A minibinder against a replicative helicase

A tyrosine sits on a helix of our target, a replicative helicase, with two aspartates just before it and a pair of leucines further along. Within a few turns, a binder meets negative charge, an aromatic ring and a hydrophobic surface.

Here is the target: MINEQPQPKEGALPLASEFVKKIKEERTAGLPPRSVYDAYRGIKLDDALDYITELGKLREERFSLDNDTLALGYAKAVSWLLALPHPEIDDPMKGLIVTGETGTGKTLLVTLLRDLSEMLGVQRPFYDGVNSRRTMKPFLWNGETHALWHMADLMDSTDGRYTALDYRVLHIGDLGSEPATFQRYGNKASLADLINQRSDYGYRDAPIVATTNLPWSELQRYGDRAVSRLRGDCIEVRLVGVPDHRMNRTKTSI

And here is our starting minibinder, 64 residues with three helices: MSPEDFSRITRIALRSAAEGIAMLKAGASHDAVNARIAEVAGEIEDEEERNTYLTLAMTVLAPF

Computed backbone of the complex, before any changes:
Amino acid sequence: MINEQPQPKEGALPLASEFVKKIKEERTAGLPPRSVYDAYRGIKLDDALDYITELGKLREERFSLDNDTLALGYAKAVSWLLALPHPEIDDPMKGLIVTGETGTGKTLLVTLLRDLSEMLGVQRPFYDGVNSRRTMKPFLWNGETHALWHMADLMDSTDGRYTALDYRVLHIGDLGSEPATFQRYGNKASLADLINQRSDYGYRDAPIVATTNLPWSELQRYGDRAVSRLRGDCIEVRLVGVPDHRMNRTKTSI
Amino acid sequence: MSPEDFSRITRIALRSAAEGIAMLKAGASHDAVNARIAEVAGEIEDEEERNTYLTLAMTVLAPF
């Protein structure tokens, strides 16, 4: 880079432009996002629903919560995220499982919950083995870890370590879409083992955030123990189908 | 900062982030978006509110 670049002139206040530059540098360095949530605790549910709606529109222009059934699902999910009172949430420190048929927006909901968590700087207490106590940590997850990704990762472990156990919050996208067992070079793996091991650590310190197209009856493919633990360790948000918004496809031959 | 002020600042930040994304889709550079965010920050007189706005807007824009 040539050291003779002219000094840029900013149309904004010098302090504001310096602050924006500092935030970008922190992001590039891999530092955790700044937290504003603890300073402004008491965020109302209606405001948080407006925030997640705007976040949704950034990703899907026509996103809305005008459908009452969808809005109720989002209200429960946001209440879980922010630990707000909700009659169907017994312990907000549990994980989350989003259920519903294909195309109901489960992946989008989990994506938007992560966006909102990052935006608001949501933190939760997690066990810190170095300090032998729980400390507040960012409540974020890797949105790219799908069930098939976790199966492949389990099969590639060469030292018996499951890297999925190192996630503070374990995201499992499309749980049940992977083969019931995965076989490579004679080895077999099942996500049931992962579910059971996370539950052994305890849902407060090893929560799961999952989506699934399967009803609970079909998730029994993981066995009674794993399903019972998943069901007990997670808050369920069920999304009901929204009518297909595909445009009418009219072919006109001239 | 009061809950009402936080809500007001958050909505300003989300509006700016939406503008920034529209700018990116129209072919503007990330530097142009950052300059616009900083310009809006200059209209916020209170330092705590301005820093909160900047943090929120940049956080929302980061994945885009």

Every structure and binding outcome here is a computed prediction, with no experiment behind it.

That tyrosine is the target's Y51. From binder helix 1, S7 hydrogen bonds to it, while T10, R11 and L14 lie against it. R11 also forms salt bridges with target D47 and D50. On binder helix 3, L56 and V60 meet target M119, and other residues of helices 2 and 3 reach the target's stretch from A16 to K24. Each candidate is made from the best design so far, which we call the parent.

1. Benchmarked against the parent, the F6W variant ranks lower for predicted binding. On binder helix 1, F6 nestles among target V36, I43 and L120. Tryptophan keeps V36 and reaches Y37 but gives up the other two. Binder L14 picks up target E54, while S7 loses its hydrogen bond to target Y51 and N51 leaves target F19. The larger ring probably fits this hydrophobic patch less well.

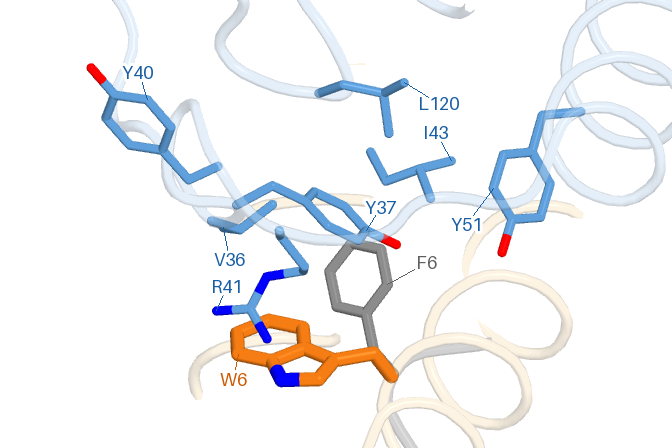
F6W, with the old side chain gray, the new one orange and target residues blue, including V36, Y37, I43 and L120. The close-ups each come from a single predicted structure, whose polar contacts are dashed; the description keeps to bonds found in a majority of the models.

2. The complex between the target and the S7R/T10W variant is predicted to hold together far less tightly than the parent's. Both of these small helix 1 residues meet target Y51, serine through a hydrogen bond and threonine through packing. With arginine and tryptophan there, the binder cannot be placed reliably. Crowding around the tyrosine is plausible, though we cannot separate the two substitutions.

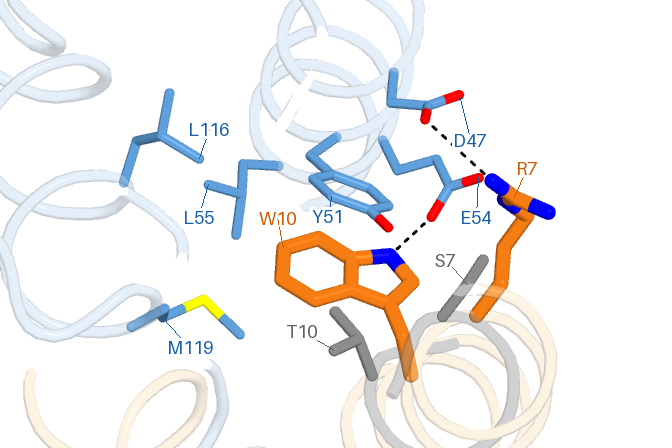
S7R/T10W with target residues including D47, Y51, E54 and M119.

3. If the parent is edited by R11Y/R50M, it is expected to bind far less strongly. Tyrosine at binder position 11 offers a hydrogen bond to target D50 in place of arginine's salt bridges to D47 and D50. On helix 3, binder R50 has no regular partner, and methionine only grazes target L15. Binder L14 gains target E54. The lost charge pairing is the likelier culprit, although both positions change together.

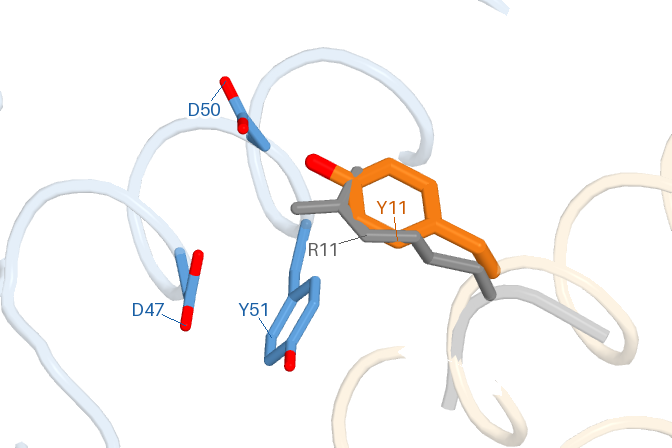
R11Y beside target D47, D50 and Y51.

4. The A38S variant, set against the parent, is predicted to be a roughly equivalent binder. A38, on binder helix 2, just brushes target A16 and S17. Serine rests against target L15 and hydrogen bonds to the backbone of A16. Such a bond may only repay the cost of taking the hydroxyl out of water. We keep the parent.

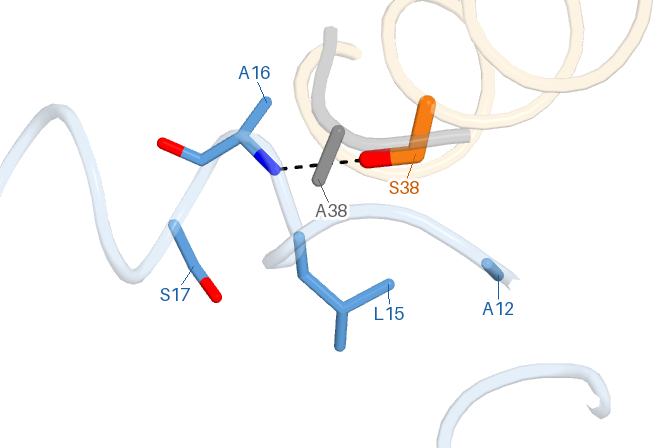
A38S with target A12, L15, A16 and S17.

5. Compared with the parent, the R11K variant ranks far lower for predicted binding. Lysine keeps the positive charge, yet holds none of arginine's contacts with target D47, D50 and Y51, and binder L14 loses target L55 too. Here position 11 is isolated, and the result suggests that charge alone is insufficient. Arginine's flat guanidinium group reaches further and can donate hydrogen bonds in several directions.

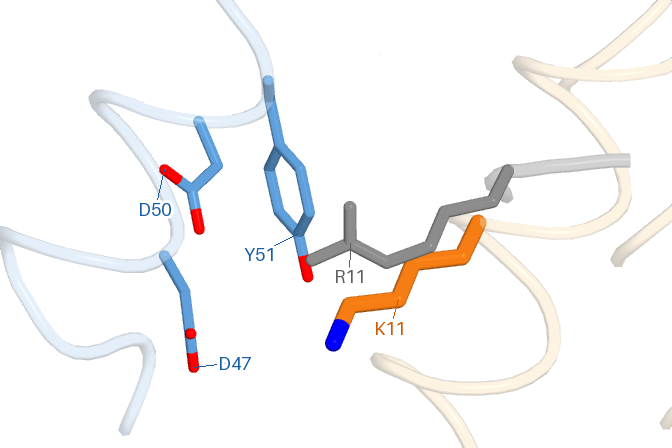
R11K beside target D47, D50 and Y51.

6. The target's complex with the V60W variant is modelled as far less tight than its complex with the parent. V60, on binder helix 3, fits against target L55 and M119. The tryptophan version has no dependable bound arrangement. Both side chains are hydrophobic, so the trouble is probably size: a space that suits valine may not take an indole ring.

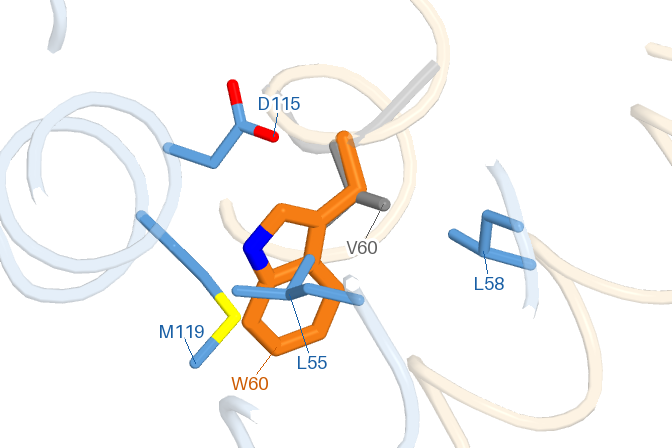
V60W, laid onto the earlier design's pose, with target L55, L58, D115 and M119.

7. If we make the substitution D31R, the binder is predicted to bind less strongly. Neither aspartate nor arginine at this helix 2 position keeps hold of the target. The binder does move, and its N51 parts from target F19, but the contacts do not explain why reversing this charge has that effect.

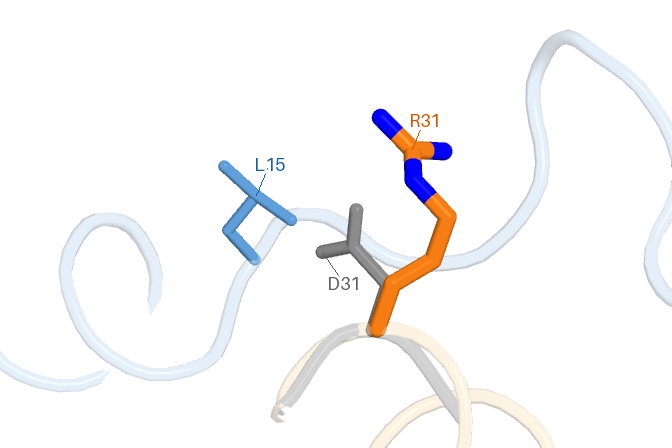
D31R and target L15, with the old binder laid onto the new pose.

8. The A38Y variant, set against the parent, is computed to bind about equally well. Where alanine skims target A16 and S17, tyrosine leans on target L13. The binder shifts, and its N51 loses target F19. With both serine and tyrosine tolerated, this helix 2 position seems to have spare room and little influence. We keep alanine.

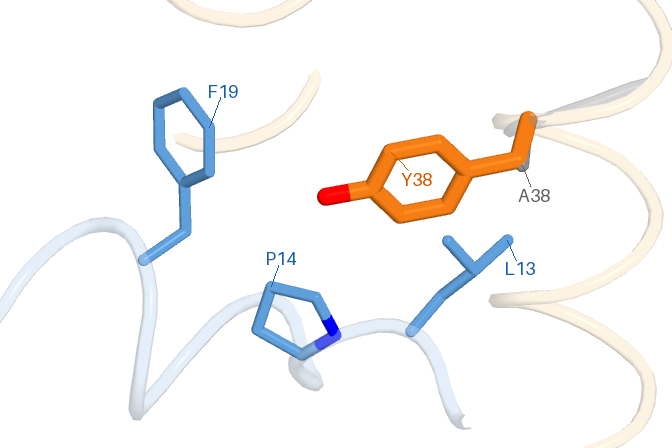
A38Y with target L13, P14 and F19, the old binder overlaid on the new pose.

9. Benchmarked against the parent, L14I/N51S ranks far lower for predicted binding. Binder L14 sits centrally, among target Y51, L55 and M119, while N51 on helix 3 touches target F19. The candidate has no trustworthy placement. Isoleucine branches closer to the backbone than leucine and may fit that central spot poorly, but the serine could also contribute.

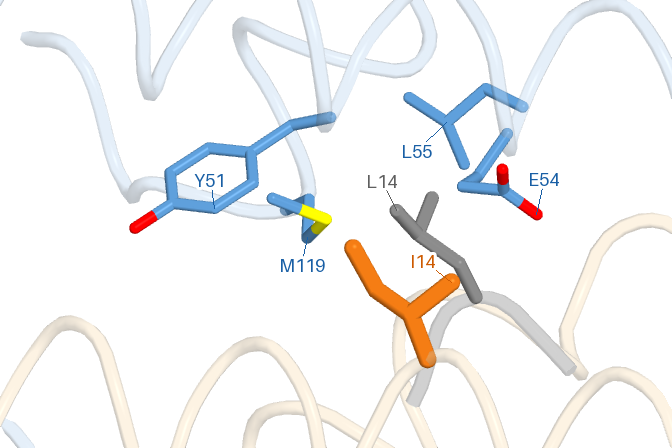
L14I among target Y51, E54, L55 and M119.

10. The complex with the N51V/T59E variant is expected to be far weaker than the parent's. On binder helix 3, N51 touches target F19 and T59 lies against target E118. After the substitutions, the binder's position is too uncertain to read contacts. A glutamate facing E118 could be repelled, though that inference leaves valine's share unknown.

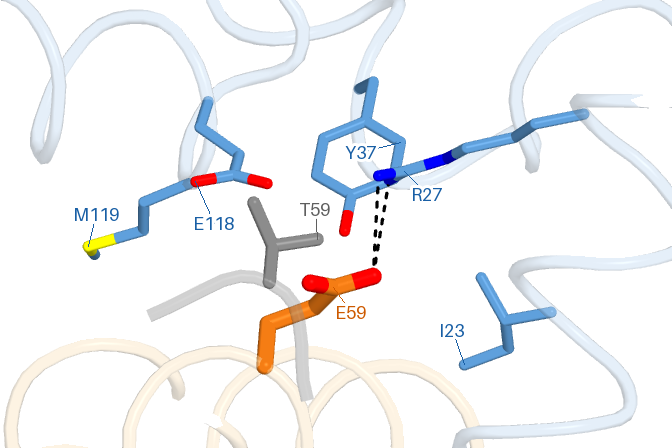
T59E with target residues including R27, E118 and M119.

11. If the parent takes D31Y/A35M, it is predicted to bind far less strongly. Neither helix 2 position engages the target consistently, before or after, so the added hydrophobic bulk finds no partner. The binder moves and its N51 loses target F19, but the contacts leave so large a drop unexplained.

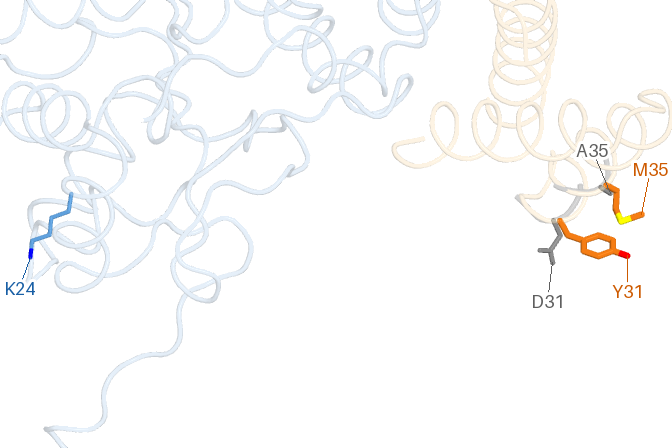
D31Y/A35M with target K24.

12. The L56W variant, set against the parent, is a far weaker predicted binder. Leucine on binder helix 3 lies against target V36 and M119. With tryptophan, no reliable complex emerges. The broad, rigid ring may keep this helix from settling close to the target.

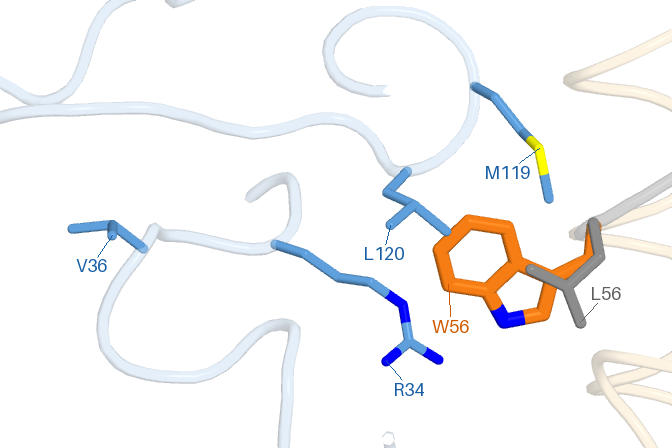
L56W with target R34, V36, M119 and L120.

13. Next to the parent, the T10P variant ranks far lower for computed binding. Binder T10 rests against target Y51, and the proline version cannot be positioned with any certainty. Proline lacks the backbone hydrogen that a helix needs, so it probably distorts helix 1 right beside R11.

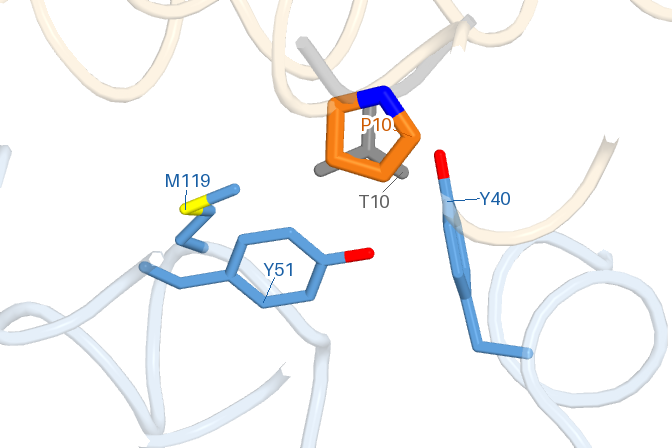
T10P with target Y40, Y51 and M119.

14. The complex between the target and R11K/E47K is predicted to be far less tight than the parent's. Binder R11 pairs with target D47 and D50, whereas E47 on helix 3 has no lasting target partner. The candidate yields no dependable structure of the complex. R11K is already very costly alone and could account for this; the second lysine brings no rescue.

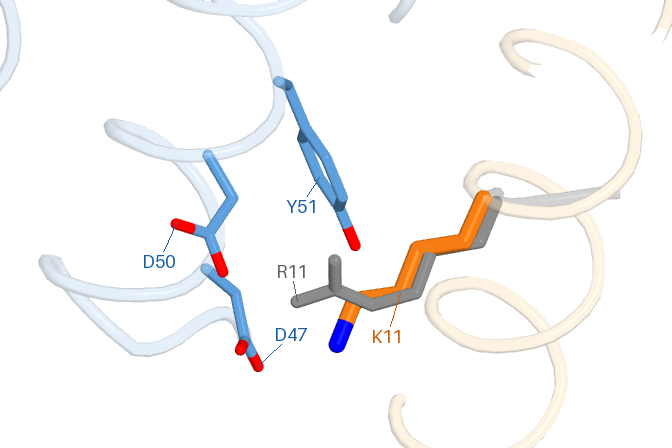
R11K with target D47, D50 and Y51.

15. If the parent is edited by A13T/N51E, it is expected to bind more strongly. Position 13 on helix 1 stays clear of regular target contact, and glutamate at binder position 51 touches target F19, as asparagine does. The differences lie elsewhere: binder L14 gains target E54 and A17 gains target L58, while F6 loses target I43. Helix 1 may seat better, but we cannot credit either substitution alone. This candidate replaces the starting design as the parent.

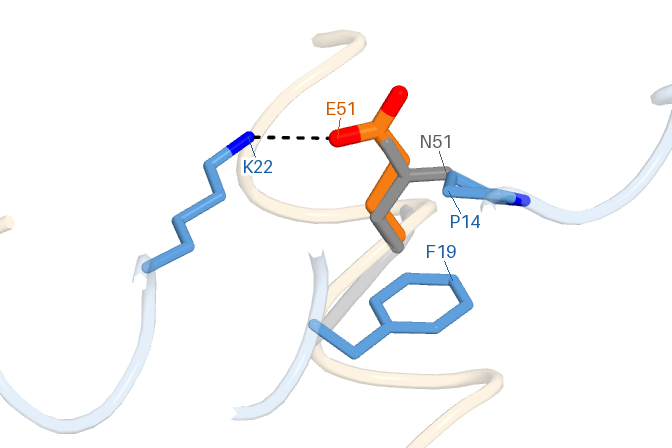
N51E with target P14, F19 and K22, the old binder laid onto the new pose.

16. The L56Q variant, set against this new parent, is a stronger predicted binder. Leucine on binder helix 3 touches target M119. Glutamine preserves that contact and adds a hydrogen bond to M119's backbone as the binder shifts. Unlike tryptophan at this position, it is slender and flexible, which probably lets its amide reach the backbone without crowding. We carry L56Q forward alongside A13T/N51E.

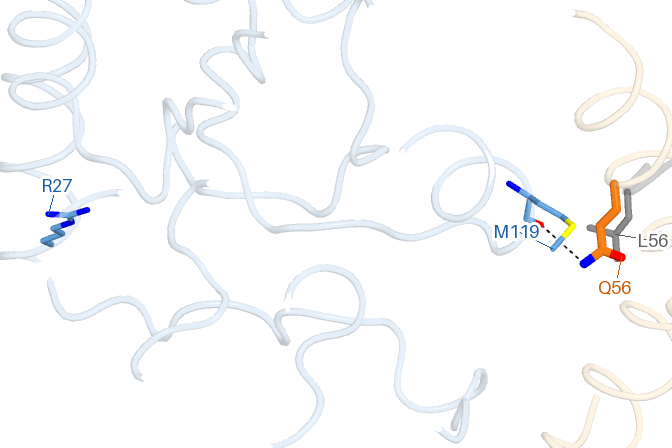
L56Q with target R27 and M119.

17. Benchmarked against the parent, P3N/F64Q ranks far lower for predicted binding. P3, early in binder helix 1, touches target G42, and the terminal F64 lies against target L58 and R59. The candidate docks differently: asparagine hydrogen bonds to target R34 and touches D38, while glutamine finds no stable partner. Losing nonpolar contacts at both ends of the chain may unseat the binder, though we cannot say which matters more.

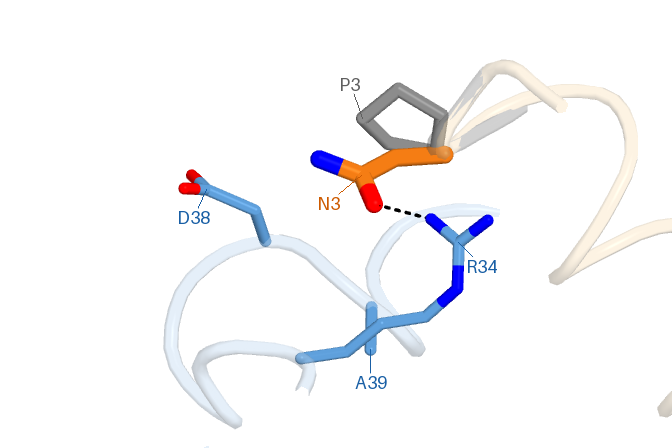
P3N with target R34, D38 and A39, the old binder superposed on the new pose.

18. The complex with the M1A/R11H variant is modelled as far less tight than the parent's. Binder position 1 makes no persistent contact in either form. Histidine at position 11 loses arginine's hold on target D47, D50 and Y51, and the binder moves. Shorter and mostly uncharged, histidine is the likely cause, in line with the other replacements of R11, although it is not tested alone.

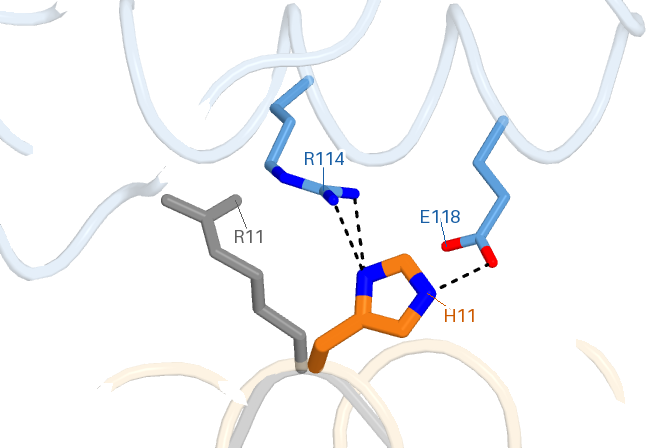
R11H with target R114 and E118, the old binder laid onto the new pose.

The best design overall is candidate 16, carrying A13T/N51E/L56Q. It ranks far above the start for predicted binding, and its interface is modelled with confidence.

Here is its sequence: MSPEDFSRITRITLRSAAEGIAMLKAGASHDAVNARIAEVAGEIEDEEERETYLTQAMTVLAPF

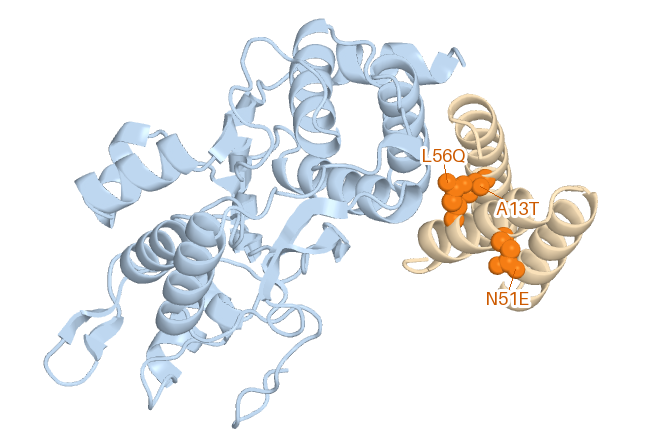
The whole final complex, with the target pale blue, the binder pale orange and the side chains of A13T/N51E/L56Q as orange spheres.

So what does this target want? The predictions favor arginine at binder position 11, pairing with target D47 and D50, and an unbroken helix 1 presenting small side chains, S7 and T10, to target Y51. They favor moderately sized hydrophobic residues, L14 and V60, against target L55 and M119, and phenylalanine over tryptophan at position 6. At position 56 they prefer glutamine, which both touches target M119 and bonds to its backbone. In the final model, binder A17, I21 and F64 cover target L58, and K25 pairs with target E61, though none is tested alone. Binder T13 and E51 are supported only as a pair.

The predictions argue against replacing R11, even with lysine, against tryptophan at positions 6, 56 and 60, and against proline at position 10. With less certainty, they discourage bulk around target Y51, an acid facing target E118 and a polar residue at binder position 64. On helix 2, the substitutions at position 38 make little difference, and both candidates that alter D31 fare worse, so even a residue outside the interface deserves care.